# Mutating a minibinder against Mu-like prophage protein gp16

The starting design is a 64-residue helical minibinder that lays its first helix across a mostly helical patch of its target, Mu-like prophage protein gp16. Nothing here is measured: every structure and outcome is a prediction.

Target sequence: MSKLLKLVQIGKRQLNMDDDIYRNILEELTGQRSARGLSDKQLNAVITRFKSLGFQPKTSPQKTYQSREIQKIRAIWITMYQQGFIRDRQDSAIDAYVRRMTTQLNGIGIARLTWLKSTQASAVLDSLKAWHLREMTSDILKNGGRIPRNSACTGPAGYDRLAAYYVENYQRNDK

Starting binder: SNYDPYLDELAILQKLAYREGNKAAMRRIFRQLKEKADERTIREYFRMYGLSDDEIDEVFRIFG

The predicted pose of the binder on its target:
Amino acid sequence: MSKLLKLVQIGKRQLNMDDDIYRNILEELTGQRSARGLSDKQLNAVITRFKSLGFQPKTSPQKTYQSREIQKIRAIWITMYQQGFIRDRQDSAIDAYVRRMTTQLNGIGIARLTWLKSTQASAVLDSLKAWHLREMTSDILKNGGRIPRNSACTGPAGYDRLAAYYVENYQRNDK
Amino acid sequence: SNYDPYLDELAILQKLAYREGNKAAMRRIFRQLKEKADERTIREYFRMYGLSDDEIDEVFRIFG
């Protein structure tokens, strides 16, 4: 499915457009009641019509993926704040962290969390998980606990397993 | 031992750069580590993030 055809489908859904109205618009602009086989020129005409009706295209598949990783970075940041590992939950503090990490990895800092491309967001997410894992591990050991093993029993638990274990056994719910 | 958040952050970054084979980042990060800490301290931070002794030795051979 072409990018333009995907935008037409998104536009129909966003505008909550009745199917008969949709098919009438297609027929008026392209001569047919189906979007299948339409040229890029015809599809752009439909998208332009949708924009005049209030359609605002938001995302590509790449931006949707980036949004999920960015959302996870934000969620972990807030979790670390609630656990007492981070003192500042504001977006400006997240952005400063992102800039520091991207400067070191890529030589050029990216000033905003939301500007990260997929590879950059994955790297920042991995760095944040590593930091969070260290903080939870340190807190468990300080309290006389033992670090659970990974499923293969070759070493300590990975991030997802340890994060769940920490919440169940060590997290204080005073925030 | 004395925890240093700056060294900790650099150690995380060195692990990520090592796993990606990003030699430019590894060199940049290692230079900063050497300016701030002795070799024993740097190795301790690398171990905290799961680099093996062989991997740590490799970093020191290439960038030390």

On the binder's first helix, D8 and E9 form salt bridges with target R134 and R100 respectively, while I12, L13 and L16 cover a surface that includes target M101, L105 and S127. Binder N22, R28 and Q32 hydrogen-bond around target Q104 and L105, and binder Y3 and Y49 to target R134. Each trial is compared with the baseline, the best design so far.

## Trial 1

Binder A17, in the first helix, only grazes target L105. Is A to W at position 17 a help, a hindrance or neither?

A large hindrance, by prediction. No reliable pose emerges, perhaps because the bulky ring cannot be accommodated, and alanine stays.

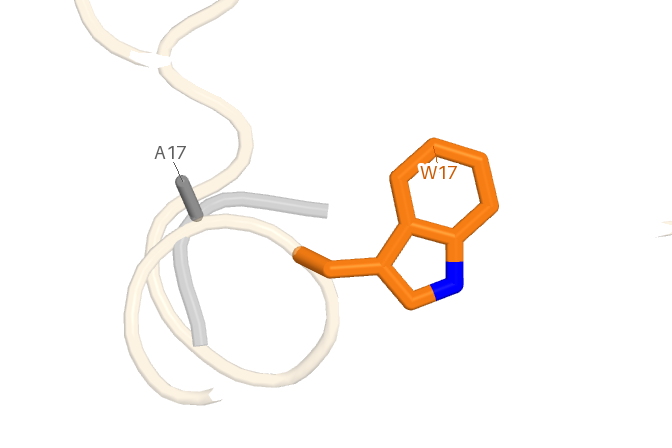
A to W at position 17 on the earlier pose, old side chain gray and new orange, with no target residue (blue elsewhere) near enough to draw. These views use one predicted model apiece and draw its polar contacts as dashes; only those that persist from model to model count as bonds in the text.

## Trial 2

Binder N2 and Y6, in the opening loop, make no lasting target contact. With N to D at position 2 and Y to R at position 6, which way would binding move?

Upward, in the prediction, and both mutations join the baseline. D2 stays free and R6 brushes target Q104. The pose shifts: binder I12 trades target A130 and W131 for A123 and D126, and binder L16 moves from target S127 to L105. This reseating may explain the gain, but the trial cannot separate the mutations.

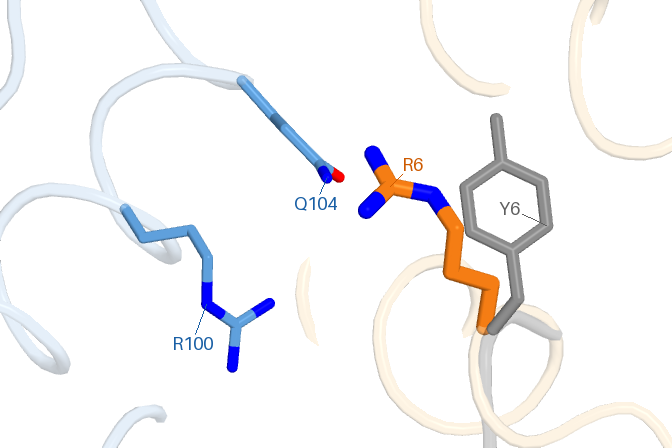
Y to R at position 6 on the new pose, with target R100 and Q104.

## Trial 3

Binder E9 forms a salt bridge with target R100. Does E to D at position 9 leave binding better or worse?

Better, as modelled, and D9 is kept. It gives up the bridge and hydrogen-bonds to target S127; the shorter acid may suit the reseated helix.

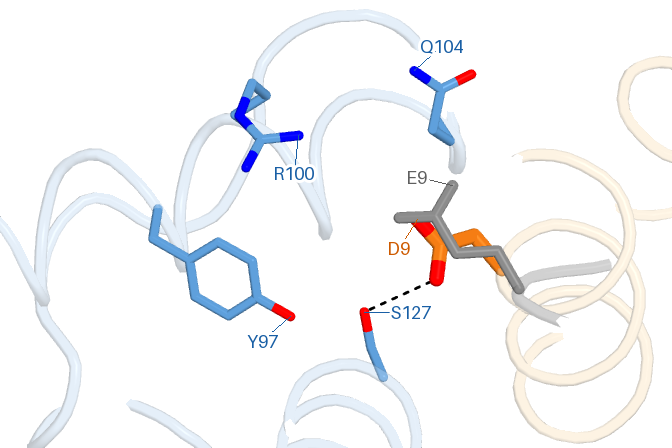
E to D at position 9, with target Y97, R100, Q104 and S127.

## Trial 4

Binder I12 rests against target A123, D126 and S127. Would I to N at position 12 be an upgrade?

No, a steep predicted downgrade, so I12 stays. No dependable pose is found. A polar amide probably substitutes poorly for hydrophobic packing against the target helix.

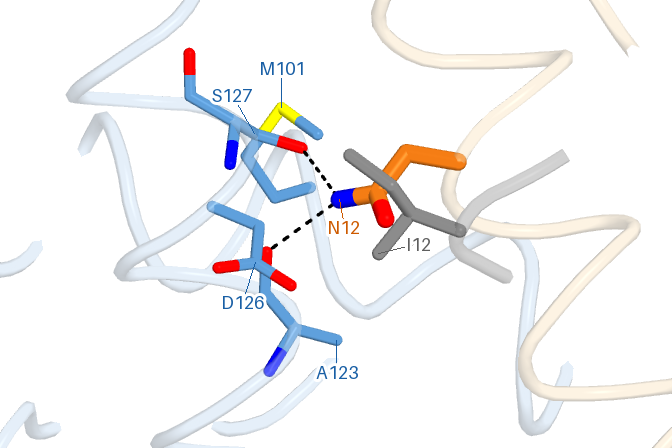
I to N at position 12, with target M101, A123, D126 and S127.

## Trial 5

Binder R6 just brushes target Q104. Would you expect R to Y at position 6 to loosen the hold?

Yes, the modelled hold loosens, and R6 remains. Tyrosine lies against target R134, so the contacts do not explain the loss. The reversal does suggest that replacing Y6 contributed in trial 2.

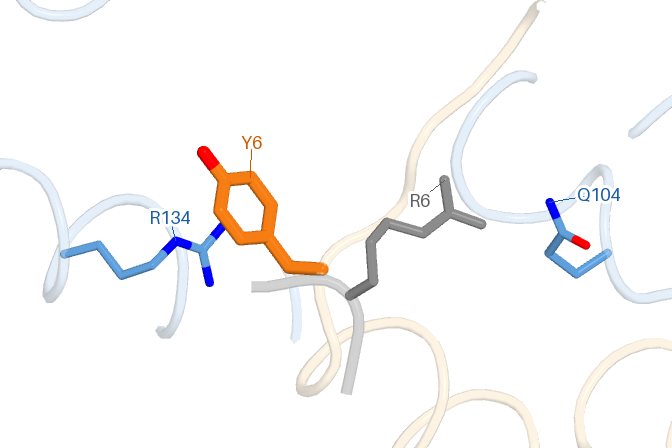
R to Y at position 6, with target Q104 and R134.

## Trial 6

Binder I12 sits on target A123, D126 and S127. What is the verdict on I to W at position 12?

A major predicted hindrance, and the baseline stands. The binder finds no convincing placement, likely because tryptophan, though hydrophobic, is too large to fit between the helices.

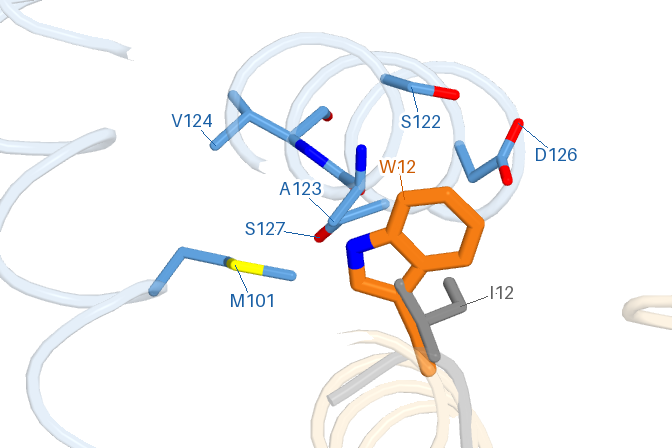
I to W at position 12 on the earlier pose, with target residues including A123, D126 and S127.

## Trial 7

Binder R6 lightly touches target Q104. If the baseline acquires R to K at position 6, where does binding go?

Probably nowhere; the prediction stays about flat and R6 is retained. Lysine leans on target R134, and one long, flexible cation seems as acceptable as the other.

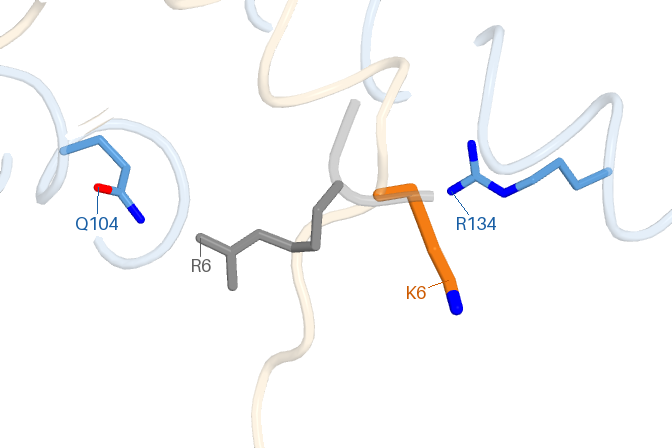
R to K at position 6, with target Q104 and R134.

## Trial 8

Binder P5, in the opening loop, lies against target R134. Is binding better or worse after P to Y at position 5?

Better, by prediction, and Y5 enters the baseline. It hydrogen-bonds to the backbone of target R100 and covers M101 and Q104, while binder L13 leaves target M101. Tyrosine plausibly anchors the loop by combining a broad ring with a polar tip.

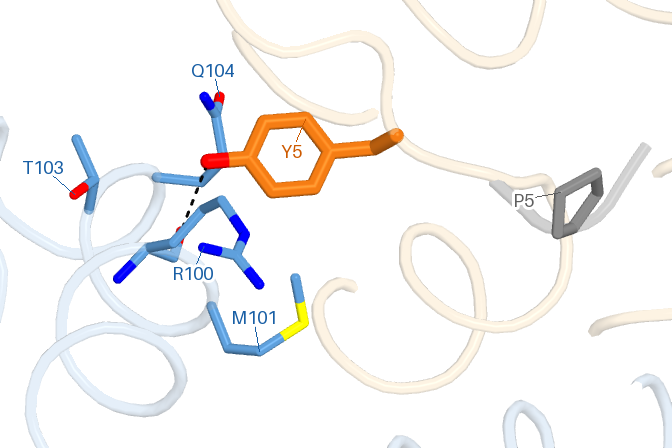
P to Y at position 5 on the new pose, with target R100, M101, T103 and Q104.

## Trial 9

Binder D9 hydrogen-bonds to target S127, and E20, farther along the same binder helix, skims target K117, T119 and Q120. Would D to F at position 9 plus E to Y at position 20 be an upgrade?

No, a severe computed downgrade, and neither is kept. No trustworthy pose results. Two acids become aromatic at once, so either could be responsible.

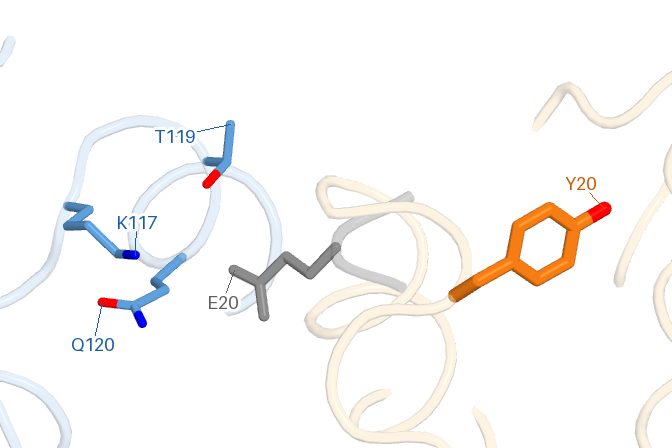
E to Y at position 20 on the earlier pose, with target K117, T119 and Q120.

## Trial 10

Binder E20 only skims target K117, T119 and Q120. Would E to K at position 20 loosen the hold?

Yes, the predicted hold loosens greatly, so E20 stays. Lysine grazes target T119 and binder L16 loses target Q120, though binder Y5 and L13 gain contacts. Repulsion from target K117 is a likely cause.

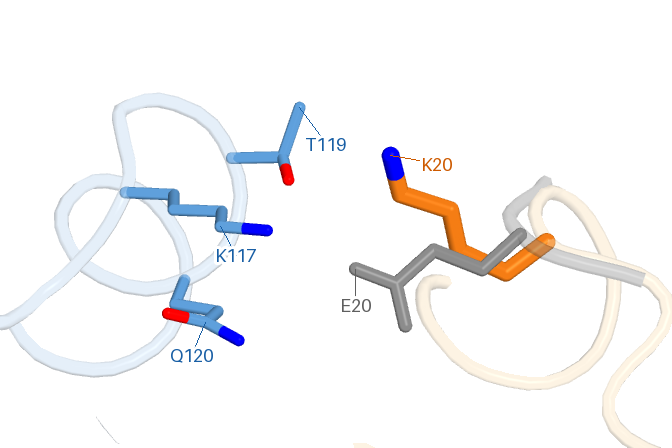
E to K at position 20, with target K117, T119 and Q120.

## Trial 11

With binder E20 at the fringe of target K117, T119 and Q120, does E to Y at position 20 alone help or hinder?

It hinders badly in the prediction and is dropped. No reliable pose appears. Since a neutral replacement also fails, the negative charge itself probably matters.

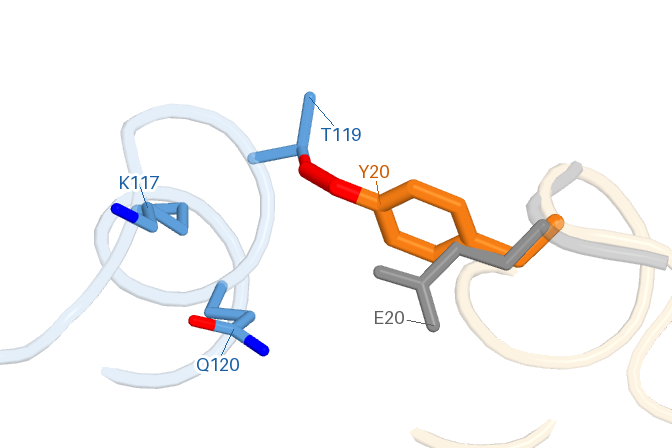
E to Y at position 20, with target K117, T119 and Q120.

## Trial 12

Binder D9 hydrogen-bonds to target S127, and binder Q32, in the second helix, to target Q104. Which way would D to E at position 9 with Q to R at position 32 move binding?

Hardly at all, as computed, so the baseline is unchanged. E9 meets target M101 and forms a salt bridge with R134; R32 both bonds to and lies against target Q104. Binder R28 gains a hydrogen bond to the backbone of target L105, but binder L13 loses target Q104 and L105. Gains and losses may cancel.

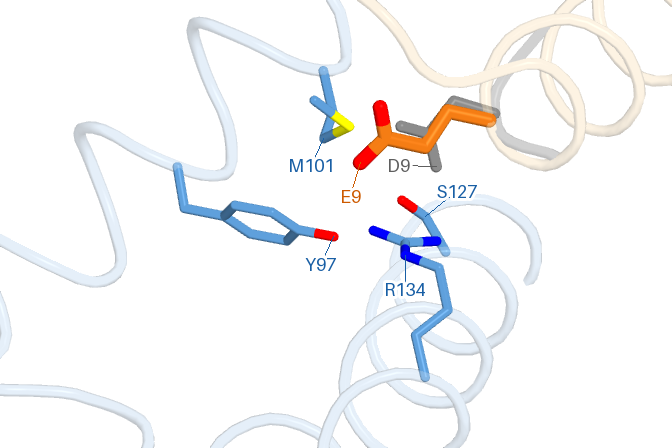
D to E at position 9, with target Y97, M101, S127 and R134.

## Trial 13

Binder D9 has target S127 as its hydrogen-bond partner. After D to L at position 9, would the binder grip the target more firmly or less firmly than the baseline does?

Far less firmly, by prediction, and D9 stays. There is no credible pose. Leucine is roughly similar in shape, which points to the lost carboxylate as the problem.

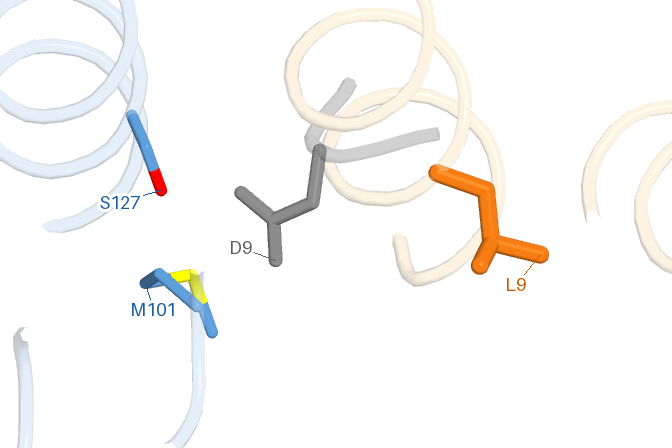
D to L at position 9 on the earlier pose, with target M101 and S127.

## Trial 14

Binder Y5 bonds to the backbone of target R100 and covers M101 and Q104. Is Y to E at position 5 an upgrade?

No, a modelled downgrade, so Y5 remains. Glutamate hydrogen-bonds to target Q104 and binder L13 regains target M101, but binder Y3 comes off target R100 and M101. The ring at position 5 may help seat its neighbours.

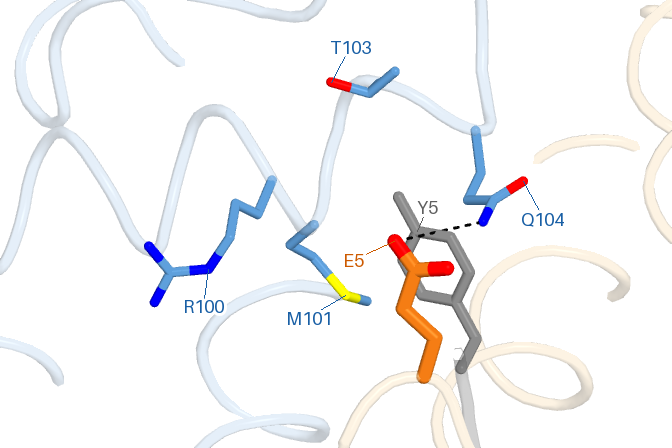
Y to E at position 5, with target R100, M101, T103 and Q104.

## Trial 15

Binder Y3, in the opening loop, rests on target R100 and M101. Would you expect Y to F at position 3 to loosen the hold?

No, the predicted hold tightens, and F3 is adopted. It keeps both partners, while binder L13 loses target Q104. The contacts do not explain the gain, though a ring without a hydroxyl may be easier to bury.

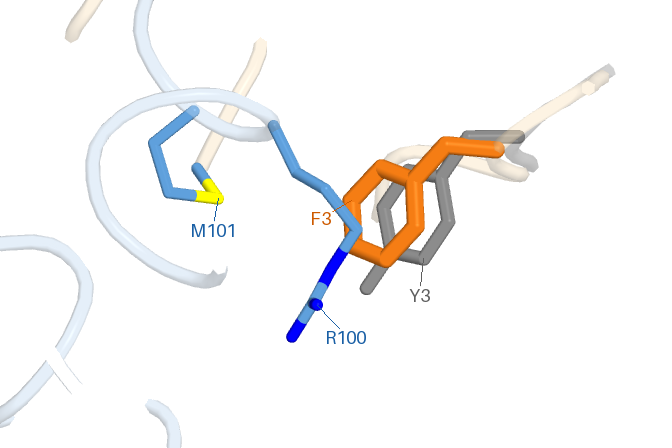
Y to F at position 3, with target R100 and M101.

## Trial 16

Binder I12 nestles against target A123, D126 and S127. Is I to K at position 12 a help, a hindrance or neither?

A serious computed hindrance, and I12 is retained. No dependable pose forms, despite the nearby acid of target D126. As with asparagine and tryptophan, losing a compact hydrophobic fit is the likely cost.

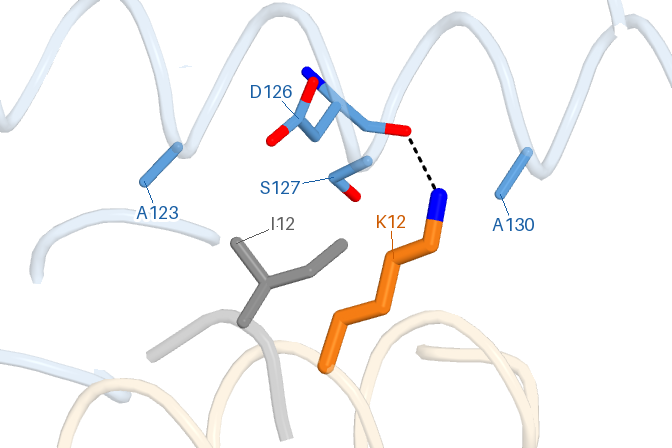
I to K at position 12, with target A123, D126, S127 and A130.

## Trial 17

Binder D9 now touches target M101 as well as bonding to S127. Where would D to S at position 9 send binding?

Sharply downward, in the prediction, so D9 stays. Serine keeps target M101 but loses the S127 bond, and binder R6 leaves target R134. New contacts from binder L13, E20 and Y45 apparently cannot compensate. Polarity alone seems insufficient here.

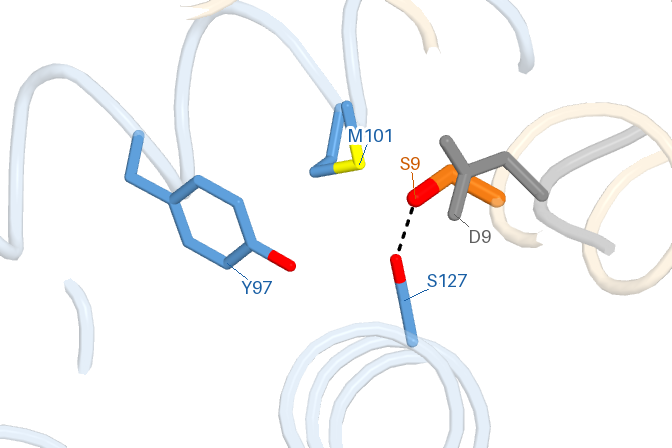
D to S at position 9, with target Y97, M101 and S127.

## Trial 18

Binder R6 now lies against target R134, placing two positive charges close together. Is binding better or worse with R to E at position 6?

Neither; predicted binding is about equal, and R6 stays. Glutamate also rests on target R134. With arginine, lysine and glutamate faring alike, charge seems unimportant at this position.

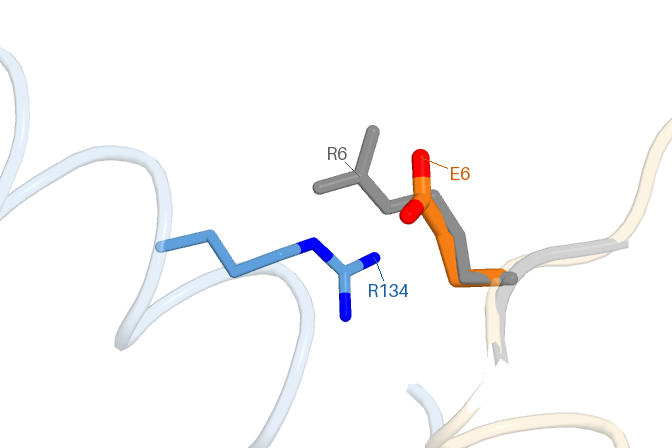
R to E at position 6, with target R134.

## Which design comes out best?

The baseline from trial 15 does, and it is predicted to bind far better than the start, in a well-defined pose. It carries N to D at position 2, Y to F at 3, P to Y at 5, Y to R at 6 and E to D at 9.

Final binder: SDFDYRLDDLAILQKLAYREGNKAAMRRIFRQLKEKADERTIREYFRMYGLSDDEIDEVFRIFG

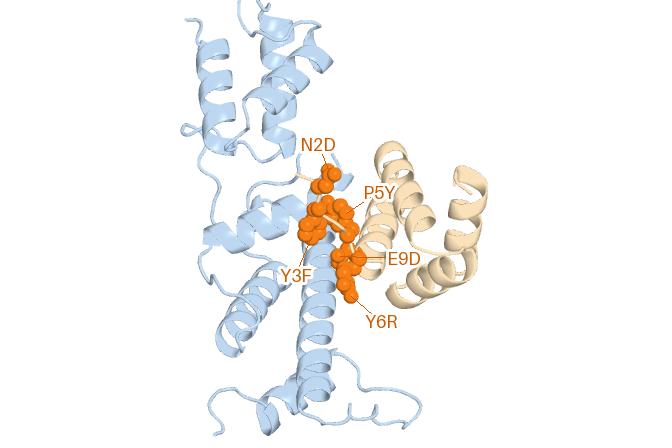
The final complex, target pale blue and binder pale orange, with side chains that differ from the start as orange spheres.

## What does this target want from a binder?

The predictions favor a helix with a compact hydrophobic centre flanked by acids. Binder I12 fits against target A123, D126 and S127, with binder L13 and L16 on target L105. At one end, binder D9 bonds to target S127 and binder D8 pairs with target R134; at the other, binder E20 forms a salt bridge with target K117 in the final model.

In the binder's opening loop, they favor phenylalanine at position 3 and tyrosine at 5, over target R100 and M101, and a flexible side chain of either charge at 6. Binder N22, A25, R28, I29 and Q32 line target Q104 and L105, though none is tested alone.

They argue against polar, charged or oversized replacements at position 12, removing the acid at 9 or 20, tryptophan at 17, glutamate at 5 and tyrosine at 6.